# Mutations at the interface of a nanobody and a Megaviridae protein

An arginine sits at the heart of a helical site on the target, a nucleotide modification associated domain-containing protein from a Megaviridae environmental sample. Around it lie other basic residues, aspartates, tyrosines and a hydrophobic patch. All structures and binding outcomes described here come from computation, not measurement.

Target sequence: MTNNTNNTDKRVEQMMKVQHEGLELFKKKNMDYGDAFATYGAIGVLVRIGDKILRLQSITKNSLTLVNSESIRDTLIDLHNYSAMAIMLLDESIEENYPHAPPPSPLSDTTPELA

Starting nanobody (VHH) sequence: QVQLVESGGGLVQAGDSLRVSCAGSGFIFGISTLGWFRQAPGKEREFVASIDDNGYTDYADSVRGRFTISRDNAESMMYLQMNSLKPEDTAVYYCAASGVGPDGSYSFGFSGYWGQGTQVTVSS

In silico complex, binder last:
Amino acid sequence: MTNNTNNTDKRVEQMMKVQHEGLELFKKKNMDYGDAFATYGAIGVLVRIGDKILRLQSITKNSLTLVNSESIRDTLIDLHNYSAMAIMLLDESIEENYPHAPPPSPLSDTTPELA
Amino acid sequence: QVQLVESGGGLVQAGDSLRVSCAGSGFIFGISTLGWFRQAPGKEREFVASIDDNGYTDYADSVRGRFTISRDNAESMMYLQMNSLKPEDTAVYYCAASGVGPDGSYSFGFSGYWGQGTQVTVSS
Repeated sequence: MTNNTNNTDKRVEQMMKVQHEGLELFKKKNMDYGDAFATYGAIGVLVRIGDKILRLQSITKNSLTLVNSESIRDTLIDLHNYSAMAIMLLDESIEENYPHAPPPSPLSDTTPELA
Repeated sequence: QVQLVESGGGLVQAGDSLRVSCAGSGFIFGISTLGWFRQAPGKEREFVASIDDNGYTDYADSVRGRFTISRDNAESMMYLQMNSLKPEDTAVYYCAASGVGPDGSYSFGFSGYWGQGTQVTVSS
């Protein structure tokens, strides 16, 4: 079996691994806390993103170390998930307010549904 | 209603240990970043320690190595174990939750909801 190792295929596999890890973490937190992220809407998710960015700023004020790299990685997985969750909630808001409208493109909105 | 109730303060001697506790209710405790702040007489409230929802911690330089923050999400409790206490640790200690304002509203950072605090006094 050939495993095509060109850089594009390798990068897709790396992205899928990270996304799968994020999905497993999302499932675990949803099992533990239910639909907690939706309780606060997309704005509430943005507040959590802010917390994670502040965490990264705190870590990187010191030199990157092996101990810091695990904290950075976990914080980045949370950011990945929160970004996806904010999109999910924005998409639901568009569907509820504008049924049958085309879904928004990733770059065309300037956050029209943020409250 | 969001409530954060501190307890466990008291009078101790320099070099002693003390654990303060915070009970949280009215918000989803397990997804919040939690923190301890303190305010000494005549001073501004200052950051002491924080613990995120993954369990990663951060500490003010003045307490690093002596204080340990922890959380118990099942009981909605946060703790601060304070070892090798010094007179300059004397303060009212407040717990806070990031992202949660009064009545469960949004709050960026540790901004707006504080309990009554618990007094810690360290005699020399």

Numbering runs sequentially along each chain rather than by an antibody scheme. Every mutation is in the binder, and each candidate is compared with its parent, the best design so far.

## T33→D + F108→Y

Binder T33 in CDR1 grazes target D51, and F108 in CDR3 rests on target V47. The pair is predicted to improve binding greatly and becomes the parent. D33 forms a salt bridge with target R48, despite nearby D51, and Y108 lies against target G50, D51 and L54. Binder V100 takes over target Y40 and G44 from binder Y106, while the binder's G109 backbone hydrogen-bonds to target D51. Either mutation could drive the gain.

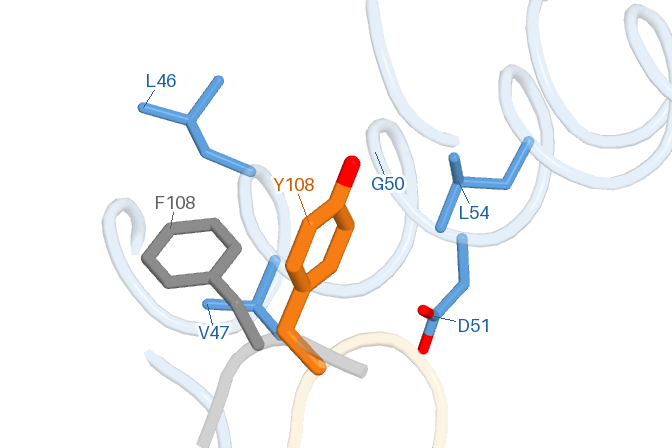
F108→Y near target V47, G50, D51 and L54, with the old side chain gray, the new one orange and target residues blue. Throughout, dashed lines are the polar contacts of just the one model drawn; a bond that most other predictions lack is treated as absent in the text.

## G30→W + Y56→T

G30 in CDR1 skims target Y33, while Y56 in CDR2 contacts target S71 and hydrogen-bonds to D74. Predicted affinity falls sharply. No reliable bound arrangement emerges, so added bulk and a lost aromatic ring both remain possible causes.

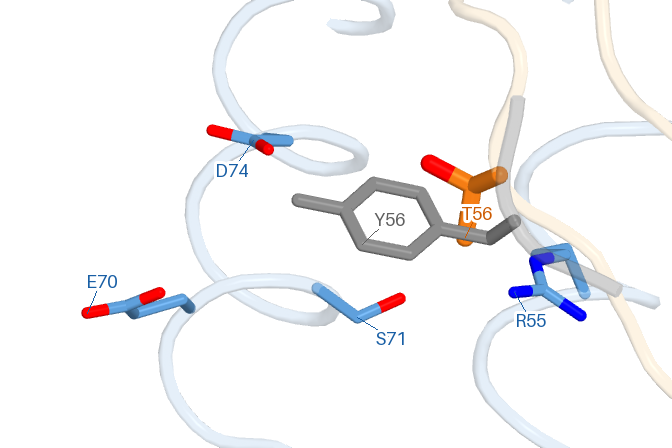
Y56→T beside target R55, E70, S71 and D74.

## D52→Y

Binder D52 in CDR2 forms a salt bridge with target R55. Tyrosine here is predicted to be severely damaging. The nanobody cannot be placed with confidence, plausibly because a large neutral ring replaces the arginine's charge partner.

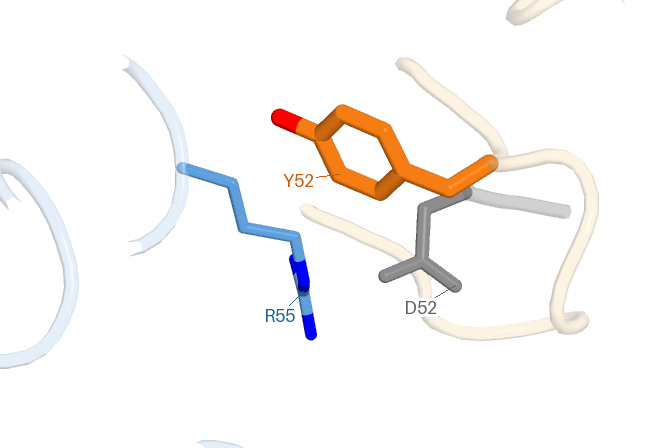
D52→Y beside target R55.

## Y56→A

The Y56 side chain leans on target S71 and D74, hydrogen-bonding to the latter. Truncating it is predicted to impair binding. A56 only brushes target R55, and new polar contacts from neighbouring CDR2 residues to target K29, K52 and Y82 apparently cannot replace the tyrosine.

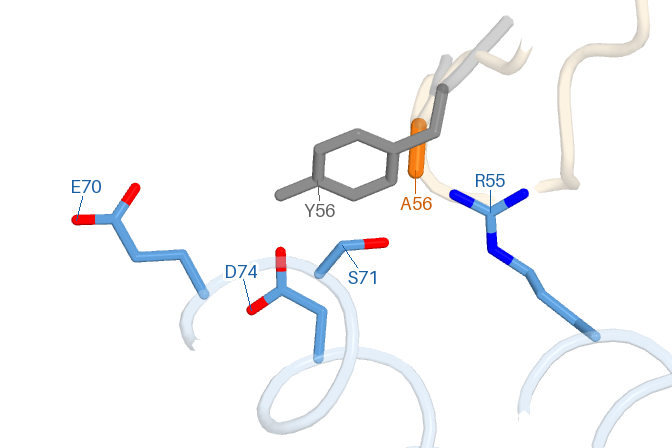
Y56→A with target R55, E70, S71 and D74.

## I28→V

I28 in CDR1 sits against target A36. Valine is predicted to be tolerated, with no clear gain, so the parent stays. V28 reaches target A36 and Y40, suggesting that a smaller hydrophobic group serves equally well.

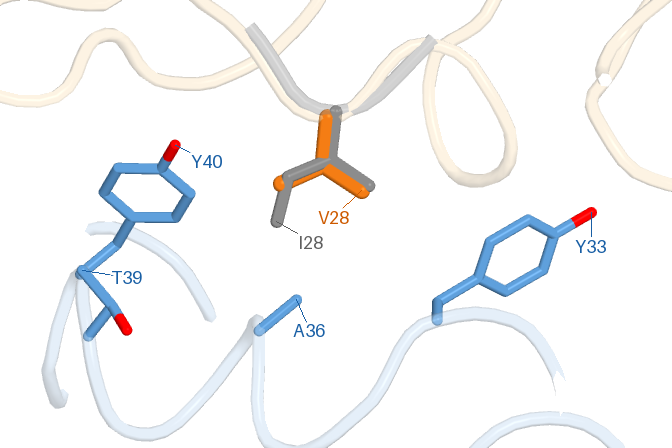
I28→V near target Y33, A36 and Y40.

## G30→E + I31→L + S98→D

G30 lightly touches target Y33. I31 meets target Y33 and Y40, with a backbone hydrogen bond to R48, and S98 in CDR3 grazes target R48 and D51. Together the mutations are predicted to diminish binding greatly. Without a dependable model of the complex, the loss cannot be assigned to any one of them.

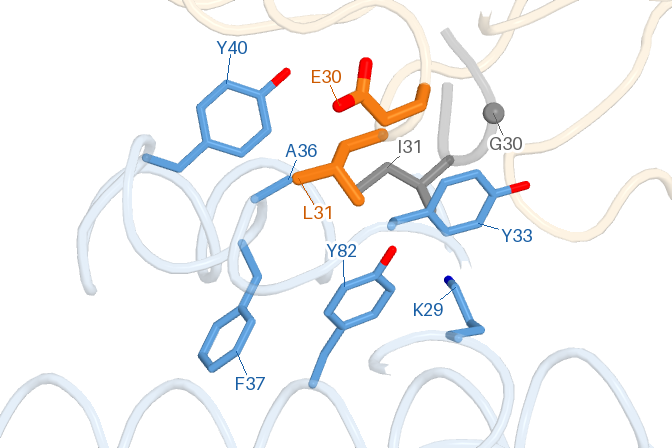
I31→L + G30→E near target K29, Y33 and Y40.

## D33→E

Binder D33 pairs with target R48, close to target D51. With glutamate, predicted affinity falls. The salt bridge disappears, and CDR3 loses packing against target G44 and D51, although binder N73 gains a hydrogen bond to target Y33. Since the charge is unchanged, side-chain length probably matters.

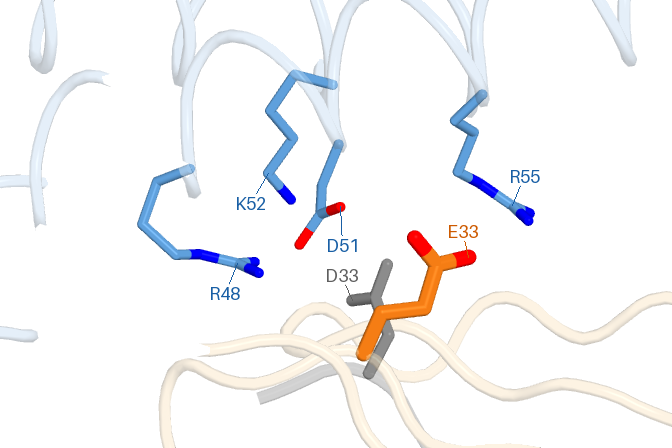
D33→E among target R48, D51, K52 and R55.

## I28→V + T57→S

I28 contacts target A36, and T57 in CDR2 skims target R55. Predicted affinity holds steady, and the parent is retained. Both replacements keep the same contacts, as might be expected when each loses only a methyl group.

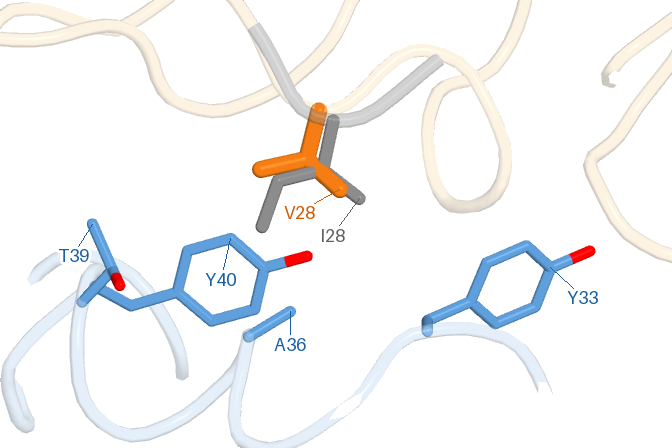
I28→V beside target A36 and Y40.

## Y56→M + S98→L + Y108→H

Y56 engages target S71 and D74, S98 brushes target R48 and D51, and Y108 covers target G50, D51 and L54. This combination is predicted to be highly damaging. Its bound geometry is uncertain, though losing both tyrosines could remove substantial packing.

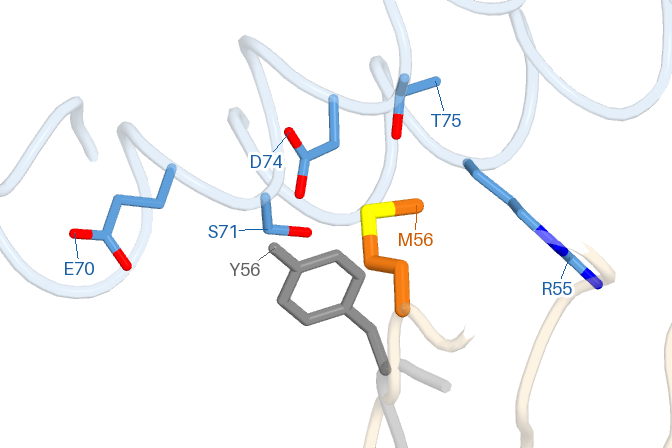
Y56→M near target R55, S71 and D74.

## D53→L

D53 in CDR2 makes salt bridges with target K29, R48 and K52, near the like-charged target D78. Leucine is predicted to impair binding severely. No convincing complex results, suggesting that pairing with this basic cluster outweighs any repulsion from D78.

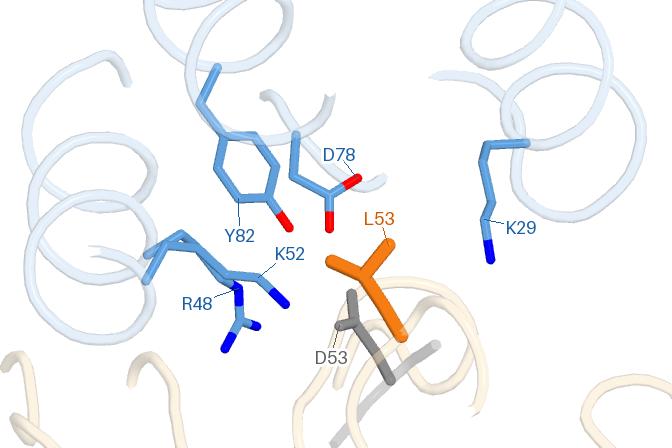
D53→L among target K29, R48, K52 and D78.

## I28→V + S50→D + P102→E

I28 rests on target A36, whereas S50 in CDR2 and P102 in CDR3 have no consistent target contact. Predicted affinity rises, and this candidate becomes the parent. V28 meets target Y33 and A36, D50 forms a salt bridge with target R55, and E102 grazes target T39. Because valine alone makes little difference, the new salt bridge is a plausible cause, although it is not tested separately.

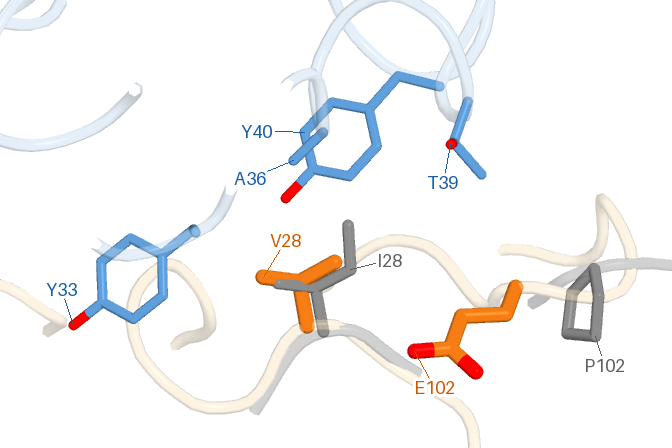
I28→V + P102→E near target Y33, A36, T39 and Y40.

## D33→T

Binder D33 still pairs with target R48 beside D51. Restoring the original threonine is predicted to diminish binding. T33 scarcely reaches R48, and binder D53 also loses its bridge to that arginine. This single reversion supports a contribution from the aspartate itself, probably through charge pairing.

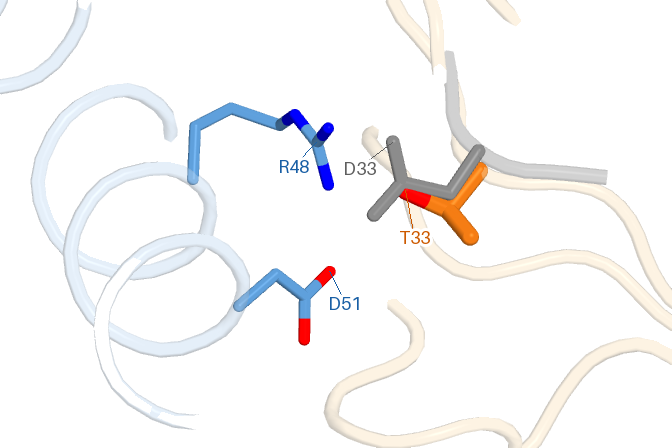
D33→T beside target R48 and D51.

## G99→L + Y106→F

In CDR3, G99 skims target V47, R48 and D51, and Y106 lies on target I43 and V47. A large fall in predicted affinity follows. F106 preserves the ring's contacts, L99 only brushes V47, and binder Y108 loses its packing on target D51, though contacts with target K29 and V47 appear elsewhere. These modest shifts do not explain so large a loss, but replacing glycine may strain the loop.

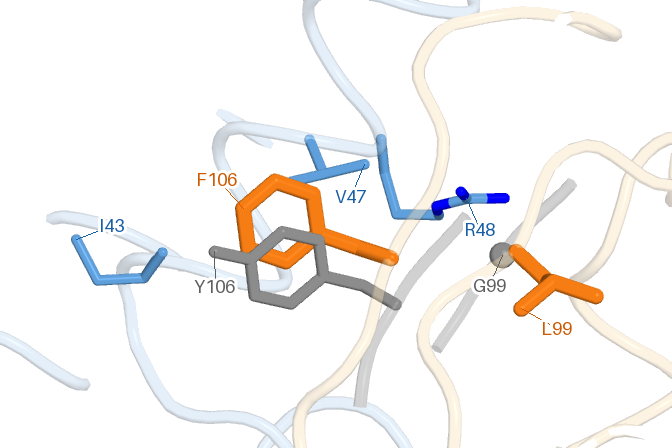
Y106→F + G99→L near target I43, V47 and R48.

## I31→L

I31 in CDR1 contacts target K29, Y33 and Y40, and its backbone hydrogen-bonds to target R48. Leucine is predicted to boost binding and is carried forward. L31 keeps these interactions except the one with Y40, so the contacts do not explain the gain. The earlier loss with G30→E + I31→L + S98→D therefore probably owes more to the other mutations, though the parent differs.

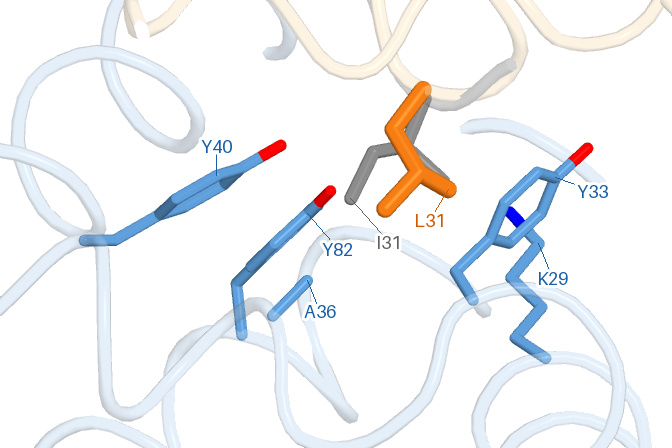
I31→L near target K29, Y33 and Y40.

## S98→D + V100→L + Y108→F

S98 now hydrogen-bonds to target D51 and, through its backbone, to R48. V100 contacts target Y40, G44 and R48, and Y108 covers target G50, D51 and L54. The set is predicted to impair binding greatly. L100 and F108 retain most of the packing, but D98 puts negative charge beside target D51, and the backbone bonds from binder Y56 and G109 vanish. Repulsion is a likely contributor, though it is not isolated.

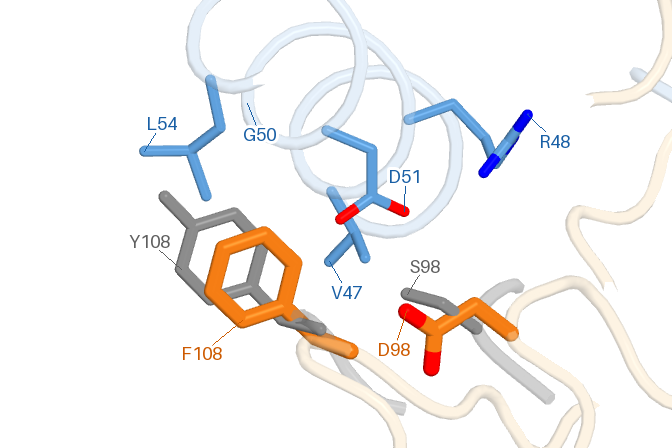
Y108→F + S98→D near target R48, G50, D51 and L54.

## L31→I + G99→E + Y106→F

L31 engages target K29, Y33 and R48, G99 grazes target V47, R48 and D51, and Y106 meets target I43 and V47. Predicted affinity falls steeply, leaving no trustworthy bound model. Undoing the favorable leucine may contribute, as may placing an acid near target D51.

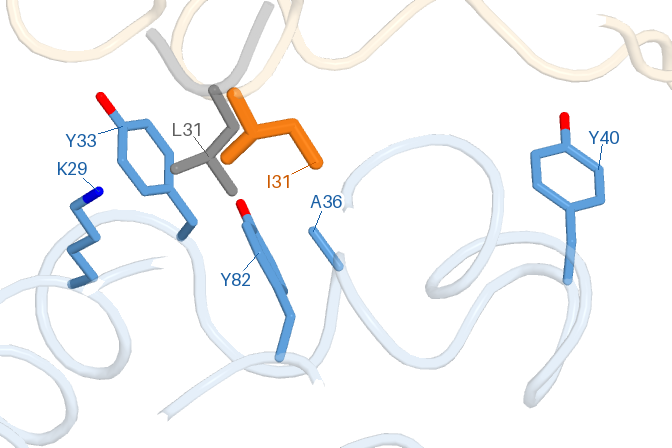
L31→I near target K29, Y33 and Y40.

## V28→Y + T57→S

V28 rests on target Y33, and T57 lightly touches target R55. The pair is predicted to leave binding about the same and is not adopted. Y28 shifts to target A36, T39 and Y40, hydrogen-bonding to T39, while S57 stays peripheral. Binder Y56 loses its hydrogen bond to the target E70 backbone, so gains and losses may cancel.

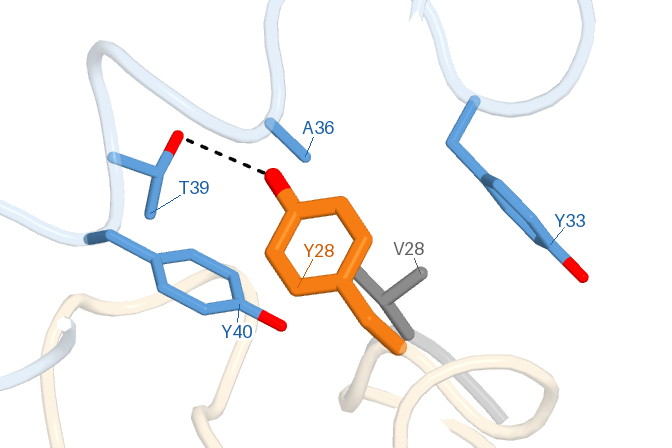
V28→Y near target Y33, A36, T39 and Y40.

## Final design

The best design overall is the I31→L candidate, which carries I28→V + I31→L + T33→D + S50→D + P102→E + F108→Y. It is predicted to bind far better than the starting nanobody, and its interface is modelled with moderate confidence.

Final sequence: QVQLVESGGGLVQAGDSLRVSCAGSGFVFGLSDLGWFRQAPGKEREFVADIDDNGYTDYADSVRGRFTISRDNAESMMYLQMNSLKPEDTAVYYCAASGVGEDGSYSYGFSGYWGQGTQVTVSS

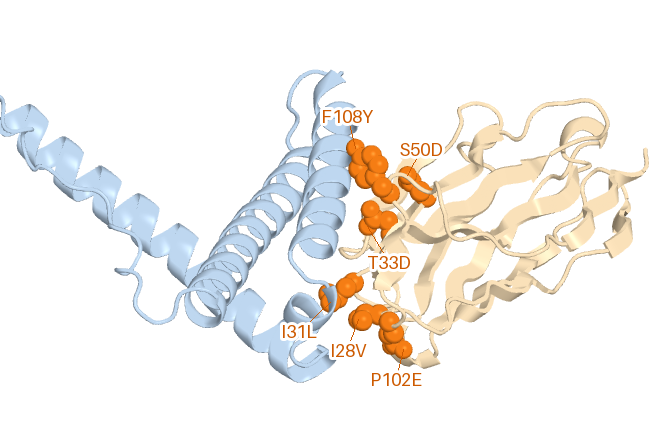
The final complex, with the target pale blue, the binder pale orange and side chains that differ from the start as orange spheres.

## What the target wants from a binder

The predictions favor aspartates at binder positions 33, 52 and 53, and probably 50, facing target R48, K52 and R55. At position 33, even glutamate is a poorer fit. They also favor leucine at 31 against target K29 and Y33, and tyrosine at 56 against target S71 and D74. In CDR3, V100, Y106 and Y108 cover the target surface from Y40 to L54 while S98 hydrogen-bonds to target D51, although none is tested alone. Binder position 28 accepts varied hydrophobic side chains, and 57 accepts serine or threonine.

The changes to avoid are replacing binder D33, D52 or D53 with neutral residues and removing the ring at 56. With less certainty, since the evidence comes from combined mutations, the predictions also disfavor bulky or acidic side chains at binder positions 30, 98 and 99.